Researcher: The target is a DUF3509 domain-containing protein, possibly just one domain of it: MSIQHRTQDAIRTLTAAFAPFDCLIQATRKGNFSFTIVDQHGVACHSERLYPEQYDDSGKMEEVINRVRKKTLAA

The starting binder is an antibody Fv: VH: QVQLVQSGAEVKKPGASVKVSCKASGYYAHGQLIHWVRQAPGQGLEWMGWISPSSGETNYAQKVQGRVTMTADTSTSTAYMDLRSLRSDDTAVYYCARFWFRYGDSVWGQGTTVTVSS VL: DIVMTQTPLSLSVTPGQPASISCKSSQSFLEFYQPNSLYWYLQKPGQPPQLLIYEVSKRASGVPDRFSGSGSGTDFTLKISRVEAEDVGIYYCMQALLLPLTFGQGTKVEIK

Here is the predicted structure of the unmutated complex.
Amino acid sequence: MSIQHRTQDAIRTLTAAFAPFDCLIQATRKGNFSFTIVDQHGVACHSERLYPEQYDDSGKMEEVINRVRKKTLAA
Amino acid sequence: QVQLVQSGAEVKKPGASVKVSCKASGYYAHGQLIHWVRQAPGQGLEWMGWISPSSGETNYAQKVQGRVTMTADTSTSTAYMDLRSLRSDDTAVYYCARFWFRYGDSVWGQGTTVTVSS
Amino acid sequence: DIVMTQTPLSLSVTPGQPASISCKSSQSFLEFYQPNSLYWYLQKPGQPPQLLIYEVSKRASGVPDRFSGSGSGTDFTLKISRVEAEDVGIYYCMQALLLPLTFGQGTKVEIK
């Protein structure tokens, strides 16, 4: 599976995890991408860059999502 | 209701810099993401980047990377876009905007005309 | 970058007649979790753009029901069932799948 497909799969997983918040994505040709979570008030509440080493490992990806959820979905 | 009010028109020579301001009036959540979009005369819309006022984080379009600096002053609810080393093809109307894509909303400033001519 | 291509670039329409604008992307939206991150804006003369349609087919607040959007994958369409004088301006599609946000070239709609 190409790096482009794996990157798109990671983006899909990430954006699903933070619905209905906006998730702004900047991808590179190397498979790195940055994401910014924007809450219901339009406030950018988290930004992070992900690398294939993180999103190709389901355990590491789950840890990223859980950590960011605690930060962004806390009311 | 929220409005974005921008600074006035600018006339500049090639090689100069311009700094456009964008002030939020009405309800303004601290740290709302501000996008910048420009439109050359008779041309379409071109995204330039965004700034997060709360963190100072920015994301710039590749075409203007290295020439643009976006900043924000949360105490005055004002975002700024500074474009350096101006060229004639930087002549455009510059807009600031907020986008809420999933909520079907956008707010745009009135635009700031920047003219770059010898 | 995702390239958005609009056709036609100009429309001259008799009042009361339908209009249709096509927007085609260089990359399939179906590759993304939110394959509906396609937006339509109207820029009336002398005004900033205003949102008409979000997420392919949803009308923004206050937008008349004569405006409708449809499509998926690479092909999207904005339709105006009966063009009115107030609909004059330049229509843009935009994608919000990836940064940079990119717009189509615009379609100028005029009354003939």
């Amino acid at each position: 599976m190409s790096i482009q497909h794996r990157t798109q799969d990671a983006i899909r997983t990430l954006t699903a995890a933070f619905a209905p918040f906006d998730c702004l994505i900047q991808a590179t040709r190397k498979g790195n991408f940055s994401f910014t979570i924007v809450d219901q008030h339009g406030v950018a509440c988290h930004s992070e860059r992900l690398y294939p080493e993180q999103y190709d490992d389901s355990g590491k990806m789950e840890e990223v999502i859980n950590r960011v959820r605690k930060k962004t979905l806390a009311a | 209701q929220v409005q974005l009010v921008q600074s006035g028109a600018e006339v500049k020579k090639p090689g100069a810099s311009v700094k456009v301001s964008c002030k939020a009036s009405g309800y303004y959540a601290h740290g709302q993401l501000i996008h910048w979009v420009r439109q050359a005369p008779g041309q379409g819309l071109e995204w330039m980047g965004w700034i997060s006022p709360s963190s100072g984080e920015t994301n710039y379009a590749q075409k203007v990377q290295g020439r643009v600096t976006m900043t924000a002053d949360t105490s005055t609810s004002t975002a700024y876009m500074d474009l350096r080393s101006l060229r004639s093809d930087d002549t455009a109307v510059y807009y600031c905007a907020r986008f809420w894509f999933r909520y079907g909303d956008s707010v745009w400033g009135q635009g700031t005309t920047v003219t770059v001519s010898s | 970058d995702i390239v958005m291509t609009q056709t036609p670039l100009s429309l001259s329409v008799t009042p009361g007649q339908p209009a249709s604008i096509s927007c085609k992307s260089s990359q399939s939206f179906l590759e993304f979790y939110q394959p509906n991150s396609l937006y339509w804006y109207l820029q009336k003369p002398g005004q900033p753009p205003q949102l008409l349609i979000y997420e392919v087919s949803k009308r923004a607040s206050g937008v008349p029901d004569r405006f409708s959007g449809s499509g998926s994958g690479t092909d999207f369409t904005l339709k105006i069932s009966r063009v009115e004088a107030e609909d004059v301006g330049i229509y843009y599609c935009m994608q919000a799948l990836l940064l940079p946000l990119t717009f189509g070239q615009g379609t100028k709609v005029e009354i003939k």

How does it sit?

Modeller: Every structure and effect on binding here is computed, not measured. H: and L: mark the binder's heavy and light chains, unprefixed residues are the target's, and numbering runs sequentially along each chain.

CDR-H3, CDR-H2 and CDR-L3 meet the target strand carrying D22, L24, I25 and Q26. The heavy chain also reaches the loops around P20 and G42, while CDR-L1 lies against the helix bearing Q8, R12 and T15.

Researcher: What does L:L99Y do in CDR-L3?

Modeller: The leucine rests against I25 and Q26 and shares a backbone hydrogen bond with I25. Tyrosine ranks far lower than the start. It yields no reliable pose, but its rigid ring may be too bulky so close to the strand.

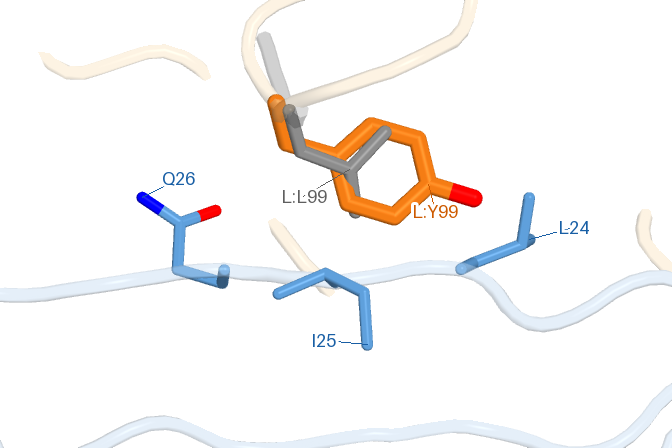
L:L99Y overlaid on the earlier pose, with the old side chain gray, the new one orange and target residues L24, I25 and Q26 blue. These views use one predicted model apiece and draw its polar contacts as dashes; the text follows the consensus of the predictions, so the two can differ.

Researcher: And H:F101Y, in CDR-H3?

Modeller: The phenylalanine lies on D22 and L24, and its backbone hydrogen-bonds to D22. This candidate comes out far behind in the prediction. Its placement is uncertain, though the added hydroxyl could be crowded or buried without a partner.

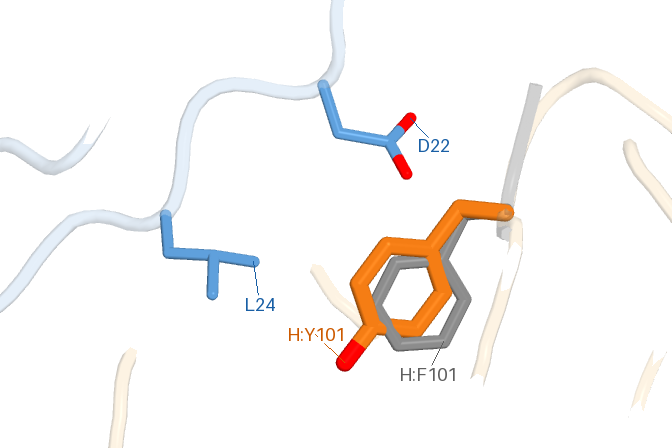
H:F101Y overlaid on the earlier pose, beside target D22 and L24.

Researcher: What about H:R102I next door?

Modeller: The arginine leans on P20 and F21 and hydrogen-bonds to their backbone. Isoleucine is predicted to diminish binding. No clear pose emerges, but a short hydrocarbon side chain cannot donate those bonds, which may be the cost.

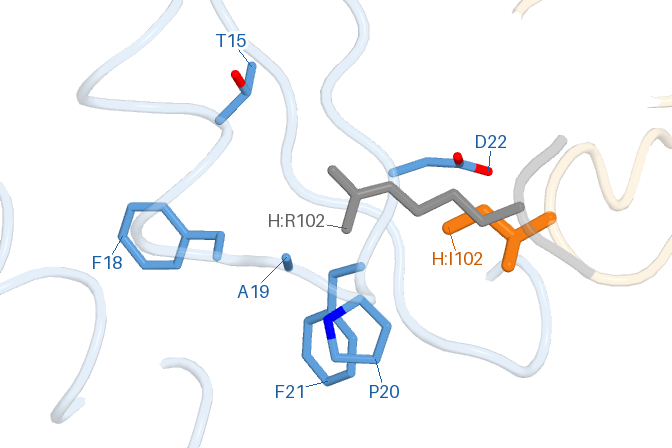
H:R102I with target T15 and the stretch from F18 to D22.

Researcher: How does L:L99W fare?

Modeller: It replaces the same leucine on I25 and Q26, and predicted affinity decreases sharply. The binding geometry is unresolved. With both tyrosine and tryptophan disfavored, I infer there is little room for a large ring.

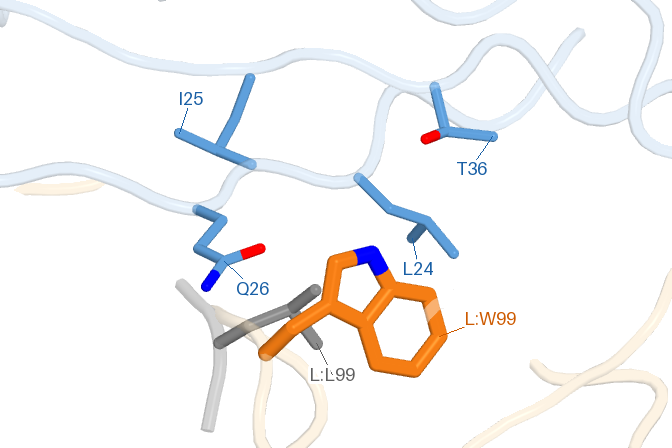
L:L99W near target L24, I25, Q26 and T36.

Researcher: What happens with L:Y33F in CDR-L1?

Modeller: The tyrosine lies along the helix at R12, T15 and A16. Phenylalanine ranks about level, so the start remains the running best. The new ring touches the same residues, suggesting that the hydroxyl adds little.

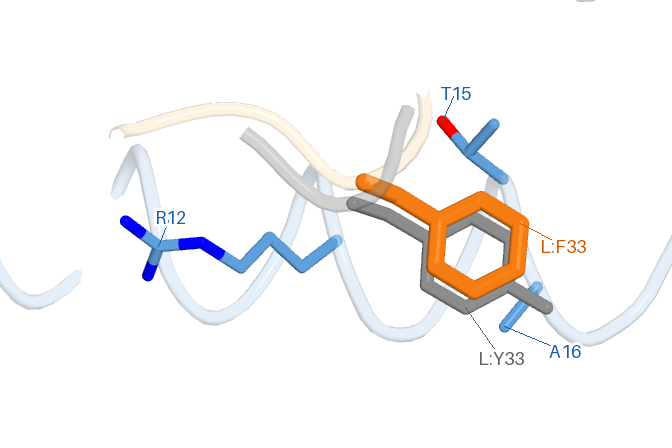
L:Y33F beside target R12, T15 and A16.

Researcher: And H:S52R in CDR-H2?

Modeller: The serine only grazes A44. Arginine is far inferior by the score and gives no dependable pose. Perhaps a long, charged side chain cannot fit where serine sits, since light contact need not mean spare room.

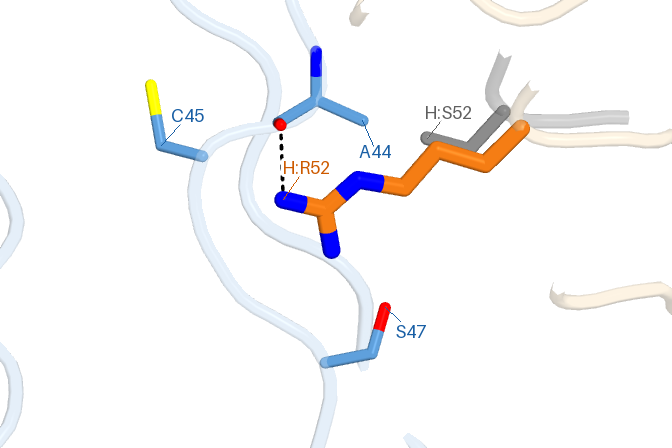
H:S52R near target A44, C45 and S47.

Researcher: Back on the light chain, what does L:Y33V do?

Modeller: It removes the ring lying on R12, T15 and A16, and the candidate ranks lower. Valine's contacts are uncertain. Since phenylalanine is tolerated, the position probably benefits from a ring's reach and broad surface.

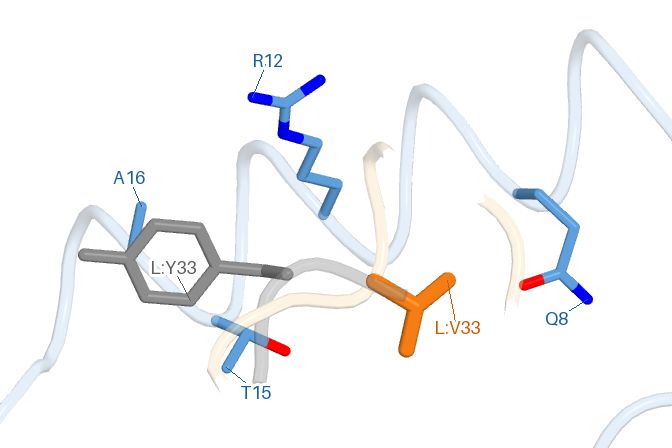
L:Y33V with target Q8, R12, T15 and A16.

Researcher: What about H:L33R in CDR-H1?

Modeller: This leucine touches A44, and its backbone hydrogen-bonds to that of G42. The replacement is predicted to diminish binding greatly. Without a trustworthy pose, I can only suggest that arginine's length and charge disturb this close approach to the loop.

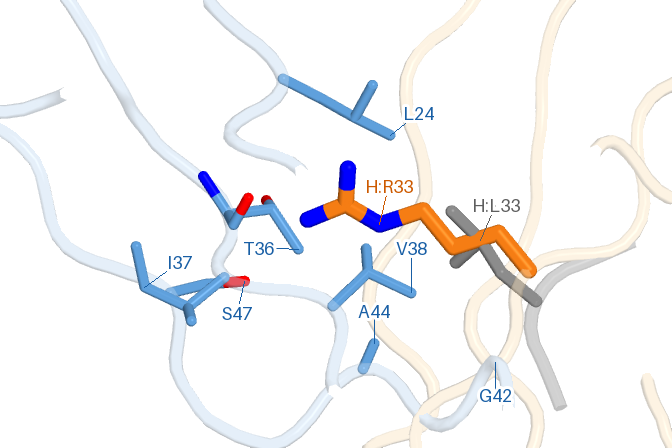
H:L33R overlaid on the earlier pose, among target residues including L24, T36, G42 and A44.

Researcher: How does H:Y103T compare?

Modeller: This CDR-H3 tyrosine rests on Q40. Threonine leaves the prediction essentially unchanged and is not kept. It makes no consistent target contact, so the tyrosine seems to offer little net benefit.

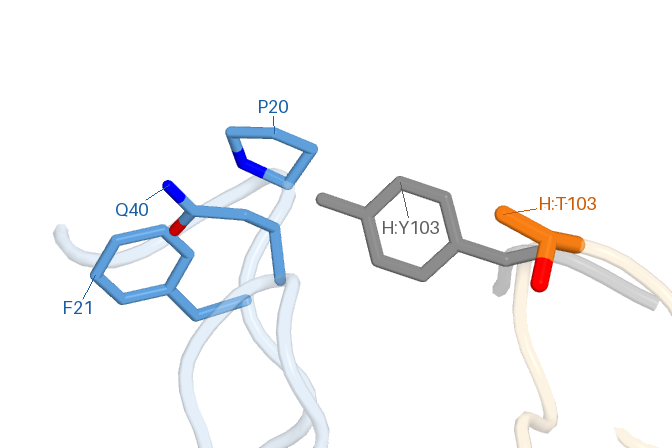
H:Y103T near target P20, F21 and Q40.

Researcher: And H:H30V in CDR-H1?

Modeller: The histidine just brushes V43. The candidate comes out about even, so the start stays in place. Valine also brushes V43, and H:Y28 gains contact with H41 to no evident advantage. The position looks peripheral.

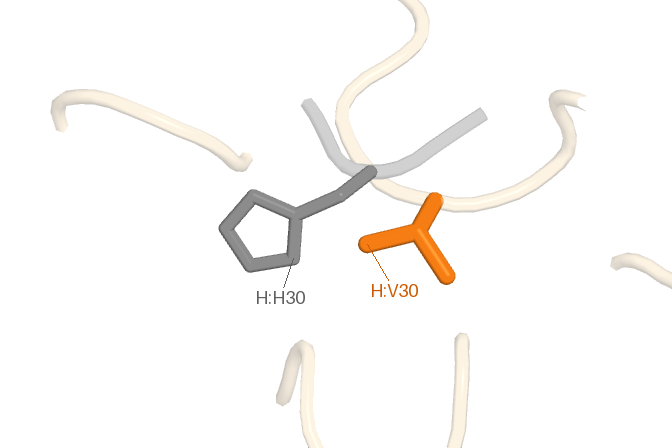
H:H30V, with no target residue close enough to draw.

Researcher: What does L:Q34G do in CDR-L1?

Modeller: The glutamine has no stable contact with the target. Glycine ranks far higher, and this candidate becomes the running best.

Glycine makes no stable contact either, but the interface changes elsewhere. H:R102 gains a hydrogen bond to the T15 backbone and contact with D22, and H:Y103 reaches P20, while L:Y33 leaves T15 and A16. Losing the side chain, or gaining glycine's backbone freedom, may let CDR-L1 adjust and CDR-H3 settle more closely.

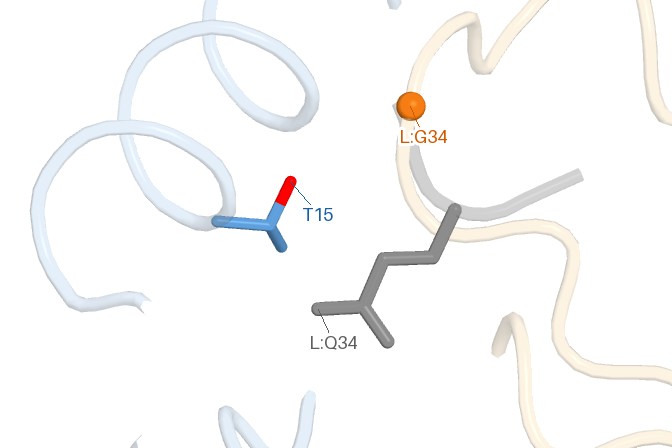
L:Q34G with target T15.

Researcher: With that glycine in place, what about H:R102L?

Modeller: The arginine now hydrogen-bonds to the backbones of T15 and F21 and lies against A19, P20 and D22. Leucine comes out far behind the running best. It retains contact with A19 and P20 and the bond from its own backbone to D22, but loses the bonds to T15 and F21. Together with isoleucine, this suggests that hydrophobic contact cannot stand in for arginine's far-reaching hydrogen-bond donors.

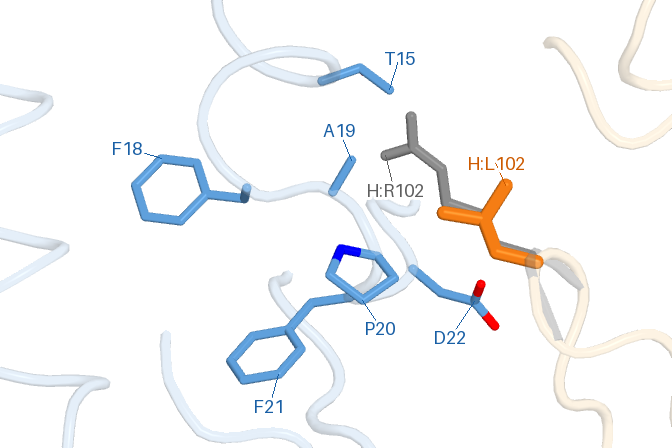
H:R102L with target T15 and the stretch from F18 to D22.

Researcher: And H:Y103L?

Modeller: In the running best, the tyrosine touches both P20 and Q40. Predicted affinity increases with leucine, which is carried forward alongside L:Q34G. It keeps only the Q40 contact, while L:L99 gains contact with L24. A compact hydrophobic side chain may seat the binder better while still reaching Q40, which threonine does not, although that candidate lacks the glycine.

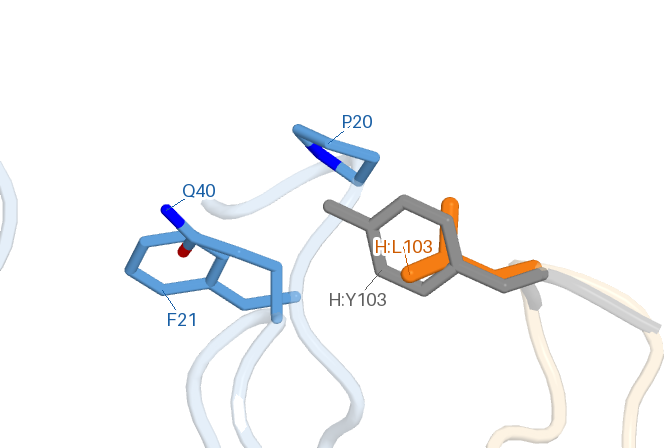
H:Y103L near target P20, F21 and Q40.

Researcher: What comes of H:D105E, further along CDR-H3?

Modeller: The aspartate has no persistent partner on the target. Glutamate is about equal by the score and is not adopted. It finds no partner either, so the extra length seems to matter little.

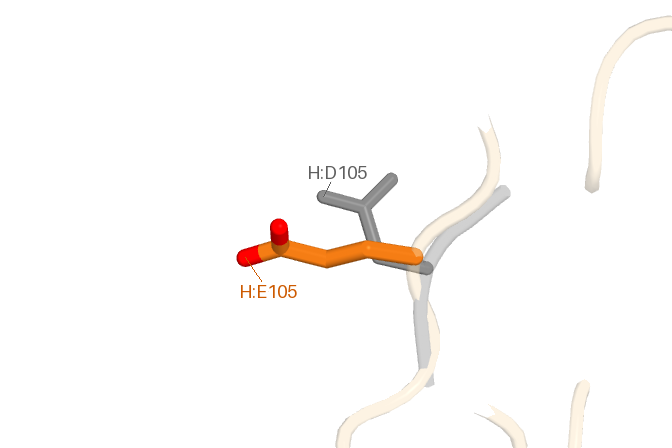
H:D105E, with no target residue within drawing distance.

Researcher: How about H:F101N?

Modeller: This takes away the ring covering D22 and L24, and predicted affinity decreases steeply. The pose is indeterminate. Asparagine is smaller and polar, while tyrosine is slightly larger with a polar tip, so the site appears to favor both phenylalanine's size and its nonpolar character.

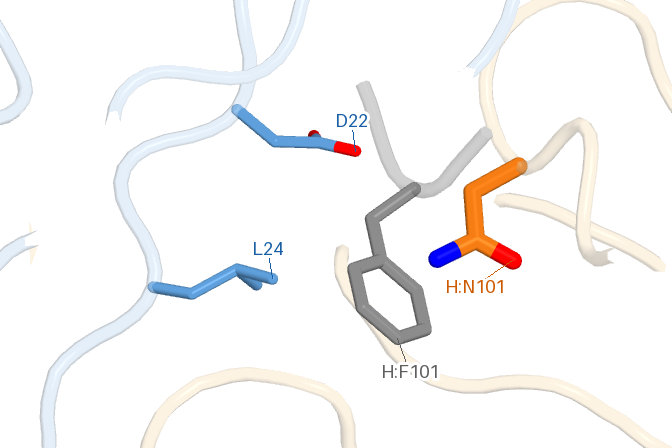
H:F101N beside target D22 and L24.

Researcher: And H:W100R, just before it?

Modeller: The tryptophan hydrogen-bonds to the Q40 backbone. Arginine is predicted to boost binding and joins the running best. It preserves that bond and adds contact with G42. A flexible donor probably follows this loop more closely than a rigid indole can.

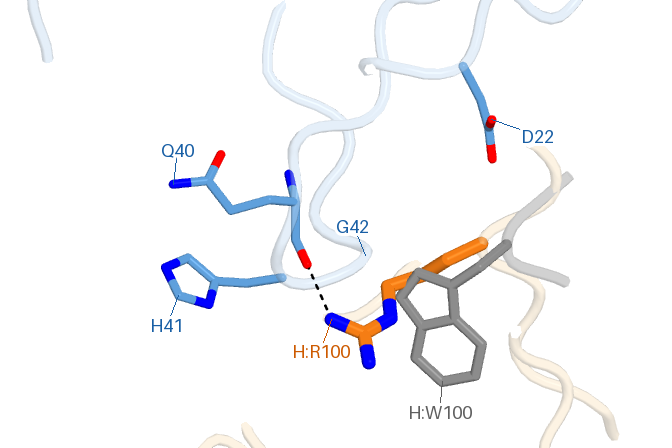
H:W100R with target D22, Q40, H41 and G42.

Researcher: What does H:R98G do at the base of CDR-H3?

Modeller: That arginine only skims H41 and G42. Glycine ranks far lower and is not kept. It has no lasting target contact, and the binder shifts: H:Q32 loses its bond to the H41 backbone, H:L33 comes off L24, and H:R102 no longer rests against D22. The arginine may support the loop's shape, or glycine may make its base too flexible.

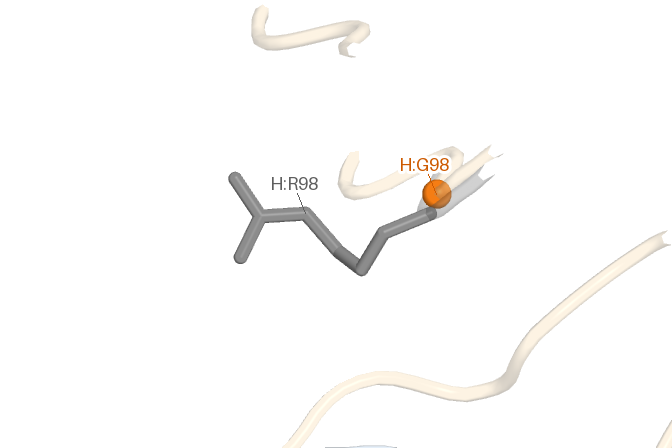
H:R98G with the old binder overlaid on the new pose and no target residue near enough to draw.

Researcher: Which design is best overall?

Modeller: The one carrying L:Q34G/H:Y103L/H:W100R, which ranks far higher than the start and has a confidently predicted interface: VH: QVQLVQSGAEVKKPGASVKVSCKASGYYAHGQLIHWVRQAPGQGLEWMGWISPSSGETNYAQKVQGRVTMTADTSTSTAYMDLRSLRSDDTAVYYCARFRFRLGDSVWGQGTTVTVSS VL: DIVMTQTPLSLSVTPGQPASISCKSSQSFLEFYGPNSLYWYLQKPGQPPQLLIYEVSKRASGVPDRFSGSGSGTDFTLKISRVEAEDVGIYYCMQALLLPLTFGQGTKVEIK

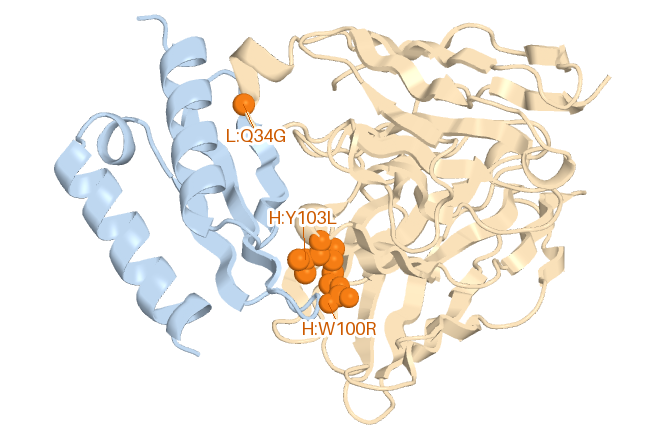
The whole final complex, with the target pale blue, the binder pale orange and side chains that differ from the start as orange spheres.

Researcher: So what does this target want from a binder?

Modeller: The predictions favor closely fitted hydrophobic side chains around L24, backed by main-chain hydrogen bonds: H:F101 bonds to D22, L:L99 to I25 and H:L33 to G42. H:W50 and L:L98 add packing, and H:E57 and H:N59 bond to S47 and Q26, though no candidate tests those positions.

For the target's accessible backbone, they favor long donors, with arginine at H:102 reaching T15 and F21 and arginine at H:100 reaching Q40. They also prefer leucine at H:103, glycine at L:34 and, at least in the starting design, an aromatic ring at L:33.

They disfavor large rings at L:99, polar groups at H:101, aliphatic side chains at H:102, arginine at H:33 or H:52, and glycine at H:98. Positions with little direct contact deserve care too, since L:34, H:52 and H:98 all strongly affect predicted binding.